# Fitting a minibinder to a bacterial VOC family protein

A phenylalanine near the end of the target's chain sits on a strand that pairs with one of the binder's, surrounded by the binder's hydrophobic side chains. The target is a bacterial VOC family protein, possibly a single domain, and the design is a 78-residue minibinder. Every structure here is modelled, and every outcome is a prediction rather than a measurement.

Target: MFDNRKRYLKRGDTMLKSTVPYLFFNGQCKDALAFYSKVLNGEIKDTMTYGEANESVADDPNRIIHAQLEVDGNLFMLSDIPKDDDTMLQDRNVYICFRI

Starting binder: MILIFDDEDRDSGEVAEELMRFLSRLAEVELVGVEPDMVVIRVYVDDLAKLIPIIRSLNADSRNVEPSYRALYEFLRR

Predicted starting complex, target first:
């Protein structure tokens, strides 16, 4: 009898499938990737611009639609918002997505 | 320990409340969105390295992720 859908128990009070820090930038994602890769000894795993994705919503096709940085086994995701808008991110722009 | 999807739909609002209680001791946080299978929390940090111990304290595996910048971007617009 096979049960491939059983969730694994985790220590602590909360059961989570995954936790993903997601960082949004207003055009500075490429610079942030370089900075964090260097200071955290991280590995840039995947990078795609809006132009490469054929997404016309961005004013600048060189903005990053999706990027991944791996630091010590932890995956971080980064992107630029598609249009220049200083009000959307309100200083700090780190989000953690918890999948349950 | 809670098995979230084996017996019944888990109340993601209860999960969000627990996560907010836990994370608020470690950083300034704001609940952004709650969906049946996902909770999104904004974390105010001045250094990305400070997130690593927070992520590890949750003992969660980040490798099993299906990211969608579009879904998270829509939360920003709210």

Each trial alters the template, meaning the best design so far. Swapped residues belong to the binder, and the residues they touch belong to the target.

## Trial 1

Q: Val39 pairs its backbone with Phe98, and loop residue Arg63 grazes Glu70 and Gly73. How would a binder carrying Val39Thr/Arg63Phe fare?

A: Likely worse than the template, which stays. The variant cannot be placed reliably, so its contacts are unknown and the cause is unclear.

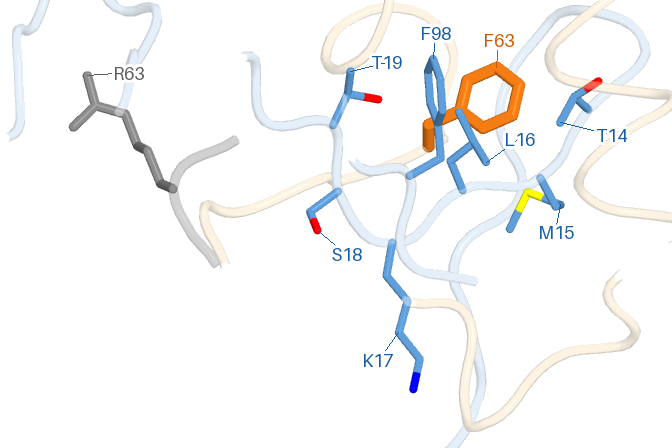
Arg63Phe, overlaid on the earlier pose near target Met15, Leu16 and Phe98, with the old side chain gray, the new one orange and target residues blue. The close-ups each come from a single predicted structure, whose polar contacts are dashed; the discussion ignores those that don't recur across predictions.

## Trial 2

Q: Ile4 rests on Met15, while helix residue Arg56 salt-bridges to Asp72. Would Ile4Phe/Arg56Lys hurt the binder's grip?

A: No, predicted binding holds steady, and the template is unchanged. Phe4 makes backbone hydrogen bonds with Ser18 and Arg99, but Lys56 loses the salt bridge. Gains and losses may cancel.

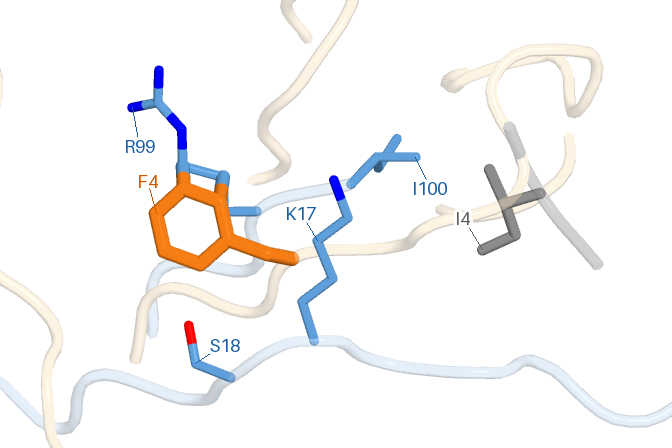
Ile4Phe beside target Lys17, Ser18 and Arg99, with the old binder overlaid on the new pose.

## Trial 3

Q: Ile2 hardly reaches the target and Asn59 has no lasting contact. Strand residue Arg42 hydrogen-bonds to Tyr95, and helix residue Leu76 meets Phe24, Leu89 and Tyr95. What is the outcome of Ile2Leu/Arg42His/Asn59Gly/Leu76Ala?

A: No meaningful shift is predicted, so the template stands. His42 lies against Arg92, Val94 and Tyr95, perhaps compensating for the small Ala76, which only brushes Met88.

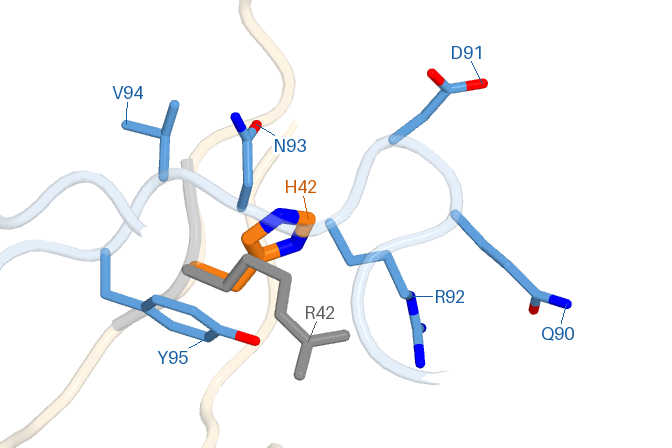
Arg42His near target Arg92, Val94 and Tyr95.

## Trial 4

Q: Leu3 skims Leu9, and helix residue Arg70 salt-bridges to Glu55. Does Leu3Ile/Arg70His bind less well than the template?

A: No, just as well in the model, and it is not adopted. The pose moves, Ile3 meets Thr19 and His70 loses contact, suggesting that the salt bridge is dispensable.

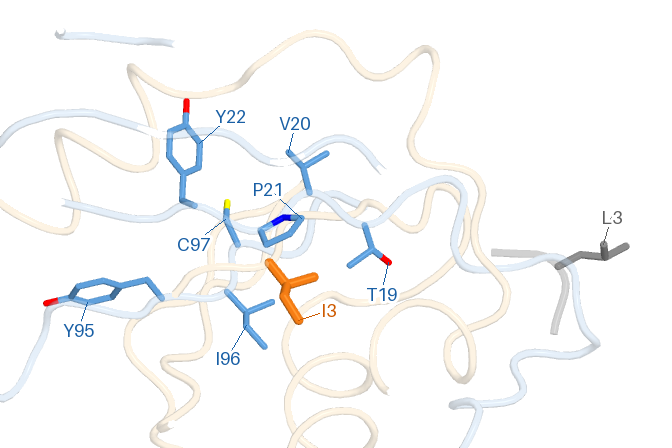
Leu3Ile near target Thr19, Val20 and Pro21, with the old binder overlaid on the new pose.

## Trial 5

Q: Loop residue Phe5 leans on Arg7, and Leu76 covers Phe24, Leu89 and Tyr95. Tighter or looser after Phe5Arg/Leu76Val?

A: Much tighter, by prediction, and this becomes the template. Arg5 makes no lasting contact, while Val76 keeps both aromatic partners. The binder's Leu48 and Ser68 gain hydrogen bonds to target Tyr36 and Tyr22. The shorter valine may let the helix settle, though the contacts do not fully explain so large a gain.

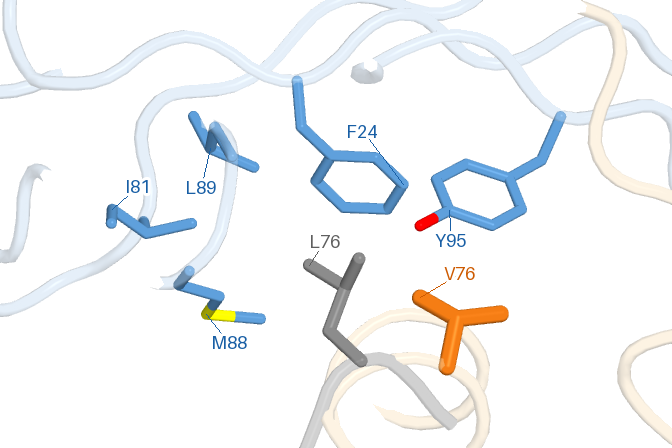
Leu76Val among target Phe24, Leu89 and Tyr95.

## Trial 6

Q: Asp6 salt-bridges to the target's Arg5, strand residue Val40 touches Tyr95, Tyr44 lies on Arg92, and Asp46 grazes Tyr36. Is complex formation favoured or disfavoured by Asp6Tyr/Val40Phe/Tyr44Phe/Asp46Asn?

A: Strongly disfavoured in the model, so the swaps are dropped. Tyr6 trades the salt bridge for Met15, Phe40 meets Cys97 instead of Tyr95, and Phe44 leaves Arg92. Lost charge pairing or crowding at the strand could be responsible.

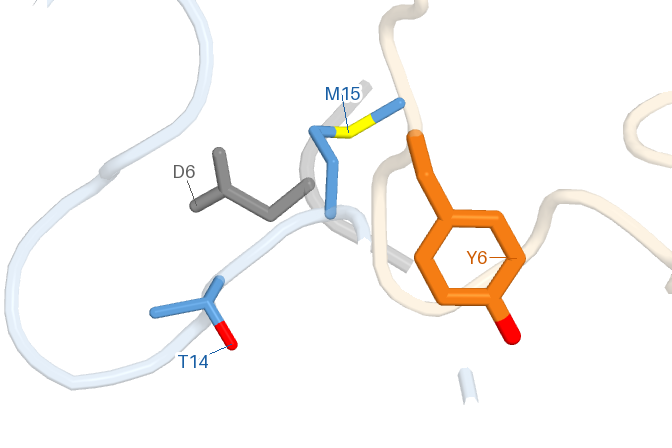
Asp6Tyr near target Thr14 and Met15, with the old binder overlaid on the new pose.

## Trial 7

Q: Val39 pairs with Phe98 through its backbone, and helix residue Leu72 sits on Tyr22 and Phe24. How would Val39Ile/Leu72Ile fare?

A: Likely better than the template, which it replaces. Ile39 adds side-chain packing on Phe98, and Ile72 extends its contacts to Tyr95 and Cys97. Both plausibly cover more hydrophobic surface, although neither is tested alone.

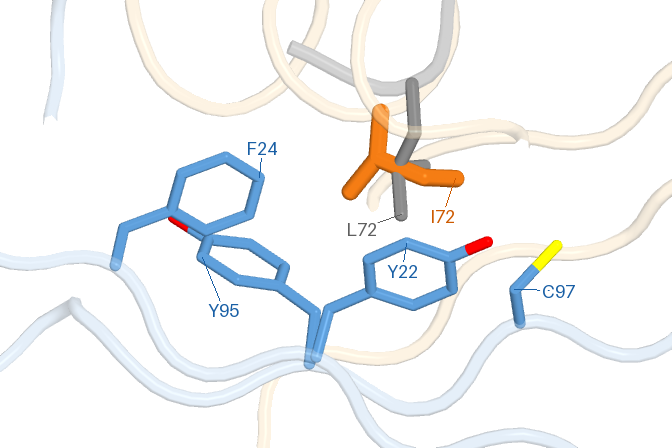
Leu72Ile among target Tyr22, Phe24, Tyr95 and Cys97.

## Trial 8

Q: Arg10 brushes Met15, strand residue Val32 touches Tyr95, Tyr44 lies on Arg92, and Ser68 hydrogen-bonds to Tyr22 and Arg99. Would Arg10Val/Val32Leu/Tyr44Trp/Ser68Thr hurt the grip?

A: Yes, predicted binding weakens sharply, and the template stays. Val10 gains packing and Leu32 keeps Tyr95, but Trp44 hardly reaches Arg92 and Thr68 loses the Arg99 bond. The larger side chains may fit these polar spots poorly.

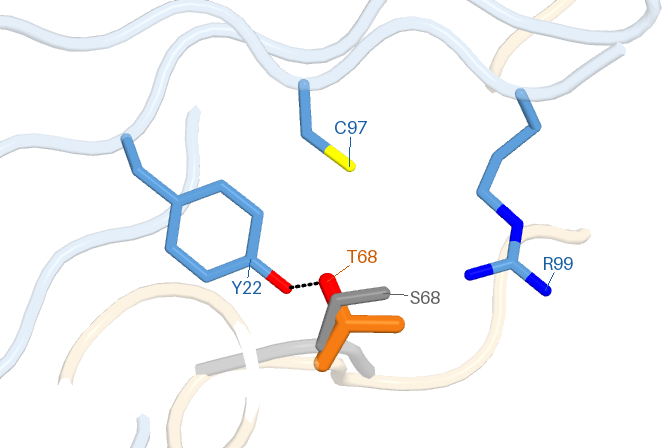
Ser68Thr near target Tyr22, Cys97 and Arg99.

## Trial 9

Q: Ser12 grazes Ile100 and Asp47 rests on Tyr36. In the second helix, Ile54 skims Ile96, while Ile55 nestles among Pro21, Asn74, Phe76 and Ile96. What is the outcome of Ser12Ala/Asp47Glu/Ile54Leu/Ile55Thr?

A: A large predicted reduction, so nothing carries forward. Glu47 and Leu54 lose contact, and Thr55 touches only Thr19 and Pro21. A small polar side chain probably underfills this largely hydrophobic pocket.

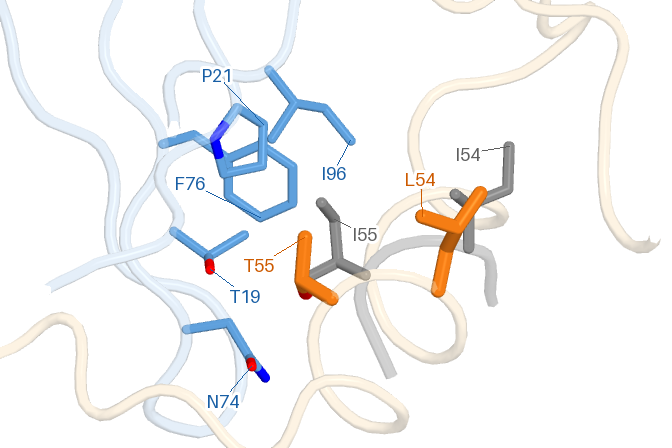
Ile55Thr and Ile54Leu near target Pro21, Phe76 and Ile96.

## Trial 10

Q: Asp6 now only skims the target's Arg5, and helix residue Leu19 lies against Phe98. Does Asp6Asn/Leu19Ile bind less well?

A: Yes, less well in the model, and the template remains. Asn6 has no lasting partner, and Ile19 still meets Phe98. The contacts explain little, though lost charge or isoleucine's weaker preference for helices might matter.

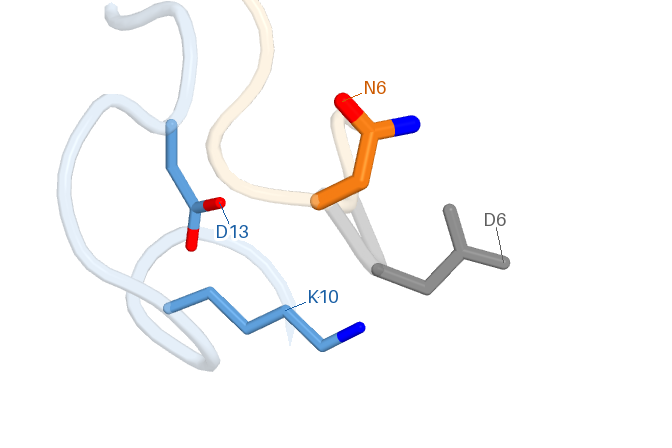
Asp6Asn near target Lys10 and Asp13, with the old binder overlaid on the new pose.

## Trial 11

Q: Leu3 has no regular partner. On the strand, Met38 covers Cys97 and Arg99, and Ile39 holds Phe98. Asp61 pairs its backbone with Thr19. Tighter or looser after Leu3Glu/Met38Gln/Ile39Met/Asp61His?

A: Much looser, by prediction, and the swaps are discarded. The pose shifts, Gln38 loses Cys97 and His61 loses the backbone bond. Met39 keeps Phe98 and adds Ile100, so the losses at 38 and 61 are plausible causes.

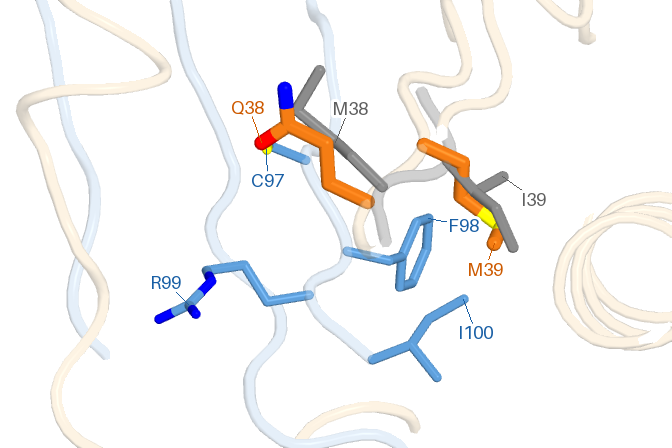
Ile39Met and Met38Gln along target Cys97, Phe98, Arg99 and Ile100.

## Trial 12

Q: Leu3 remains free, and Arg42 bonds to Tyr95 beside the like-charged Arg92. Helix residue Leu48 sits among Leu23, Tyr36, Leu40 and Phe76, and Ile72 among Tyr22, Phe24, Tyr95 and Cys97. Is complex formation favoured by Leu3Met/Arg42Gln/Leu48Tyr/Ile72Asp?

A: It is predicted to be strongly disfavoured, so the template holds. The binder shifts, and Gln42 bonds to Arg92's backbone. Tyr48 keeps only Tyr36 of its old partners, and Asp72 salt-bridges to Arg99 but abandons Phe24, Tyr95 and Cys97. New polar bonds apparently cannot repay the lost hydrophobic packing.

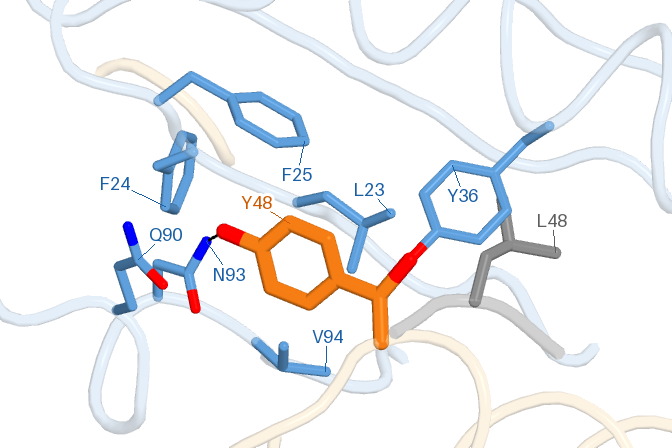
Leu48Tyr near target Leu23, Phe25, Tyr36 and Asn93.

## Trial 13

Q: Asp6 grazes the target's Arg5, and loop residue Asn64 has no steady partner. How would Asp6Asn/Asn64Pro fare?

A: Likely worse than the template, which is retained. Asn6 brushes Met15 and Pro64 meets Met77, but the binder's Ala60 and Val65 lose packing. Proline may distort that loop, though Asp6Asn, shared with trial 10, is also a suspect.

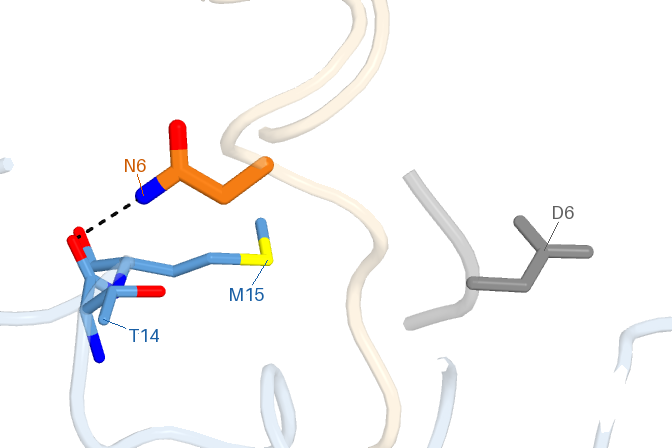
Asp6Asn near target Thr14 and Met15, with the old binder overlaid on the new pose.

## Trial 14

Q: Phe22 makes no regular contact, Arg42 meets Arg92 and Tyr95, and loop residue Ala60 touches Thr19. Helix residue Tyr73 covers Ile81, Pro82 and Met88. Would Phe22Tyr/Arg42Leu/Ala60Val/Tyr73Met hurt the grip?

A: No, it is predicted to improve it, and this becomes the template. Leu42 keeps both partners without the charge repulsion, and the binder's Glu30 now salt-bridges to Arg92. Val60 adds Leu16 and Ser18, Met73 moves onto Phe24, and the binder's Tyr22 stays free. Charge relief and added packing may both contribute.

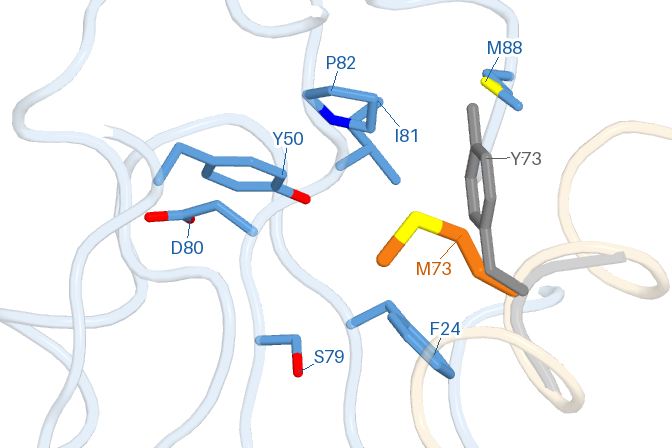
Tyr73Met near target Phe24, Ile81, Pro82 and Met88.

## Trial 15

Q: Ile4 and Arg5 skim the region around Met15, Val40 touches Tyr95, and Ile55 meets Pro21, Asn74 and Ile96. What is the outcome of Ile4Leu/Arg5Glu/Val40Ala/Ile55Thr?

A: A predicted reduction, leaving the template in place. Leu4 and Glu5 lose touch, Ala40 gives up Tyr95, and Thr55 retains only Pro21. As in trial 9, thinner hydrophobic packing is a likely cause.

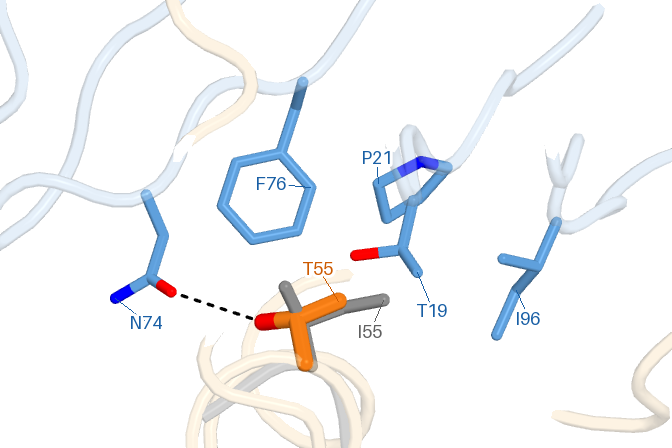
Ile55Thr near target Pro21, Asn74 and Ile96.

## Trial 16

Q: Arg10 now rests on Ile100, and Met73 on Phe24. Does Arg10Leu/Met73Ile bind less well?

A: Yes, less well by prediction, so it is set aside. Leu10 moves to Tyr8 and Met15, and Ile73 adds Pro82. However, the binder's Leu48, Leu51 and Ile55 each lose a contact, hinting that the second helix sits less snugly.

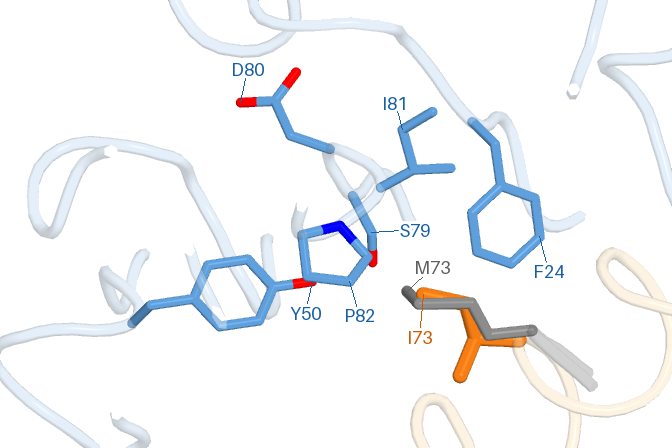
Met73Ile near target Phe24, Ile81 and Pro82.

## What the target wants

The best design comes from trial 14 and carries Phe5Arg/Phe22Tyr/Val39Ile/Arg42Leu/Ala60Val/Leu72Ile/Tyr73Met/Leu76Val. It is predicted to bind far better than the start, with a confidently modelled interface.

Final binder: MILIRDDEDRDSGEVAEELMRYLSRLAEVELVGVEPDMIVILVYVDDLAKLIPIIRSLNVDSRNVEPSYRAIMEFVRR

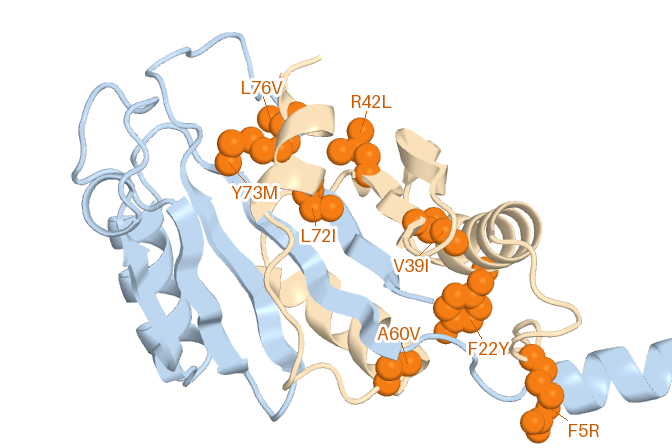
The final complex, with the target pale blue, the binder pale orange and side chains that differ from the start as orange spheres.

The predictions favour a binder strand whose Ile39, Ile41 and Val43 pair with target Phe98, Ile96 and Val94, flanked by aliphatic side chains. The binder's Leu48, Leu51, Ile52 and Ile55 fill the target surface around Pro21, Leu23 and Phe76. Its Ile72, Met73 and Val76 cover target Phe24, while its Leu19 and Leu23 meet target Phe98.

Near target Arg92, the models favour an uncharged Leu42, an acidic Glu30 and Tyr44 on the binder. They also favour keeping its Asp6 and the small, hydrogen-bonding Ser68.

The predictions argue against polar side chains at binder positions 38, 55 and 72, and aromatic bulk at 40 or 48. Since every swap comes with others, these preferences remain inferences.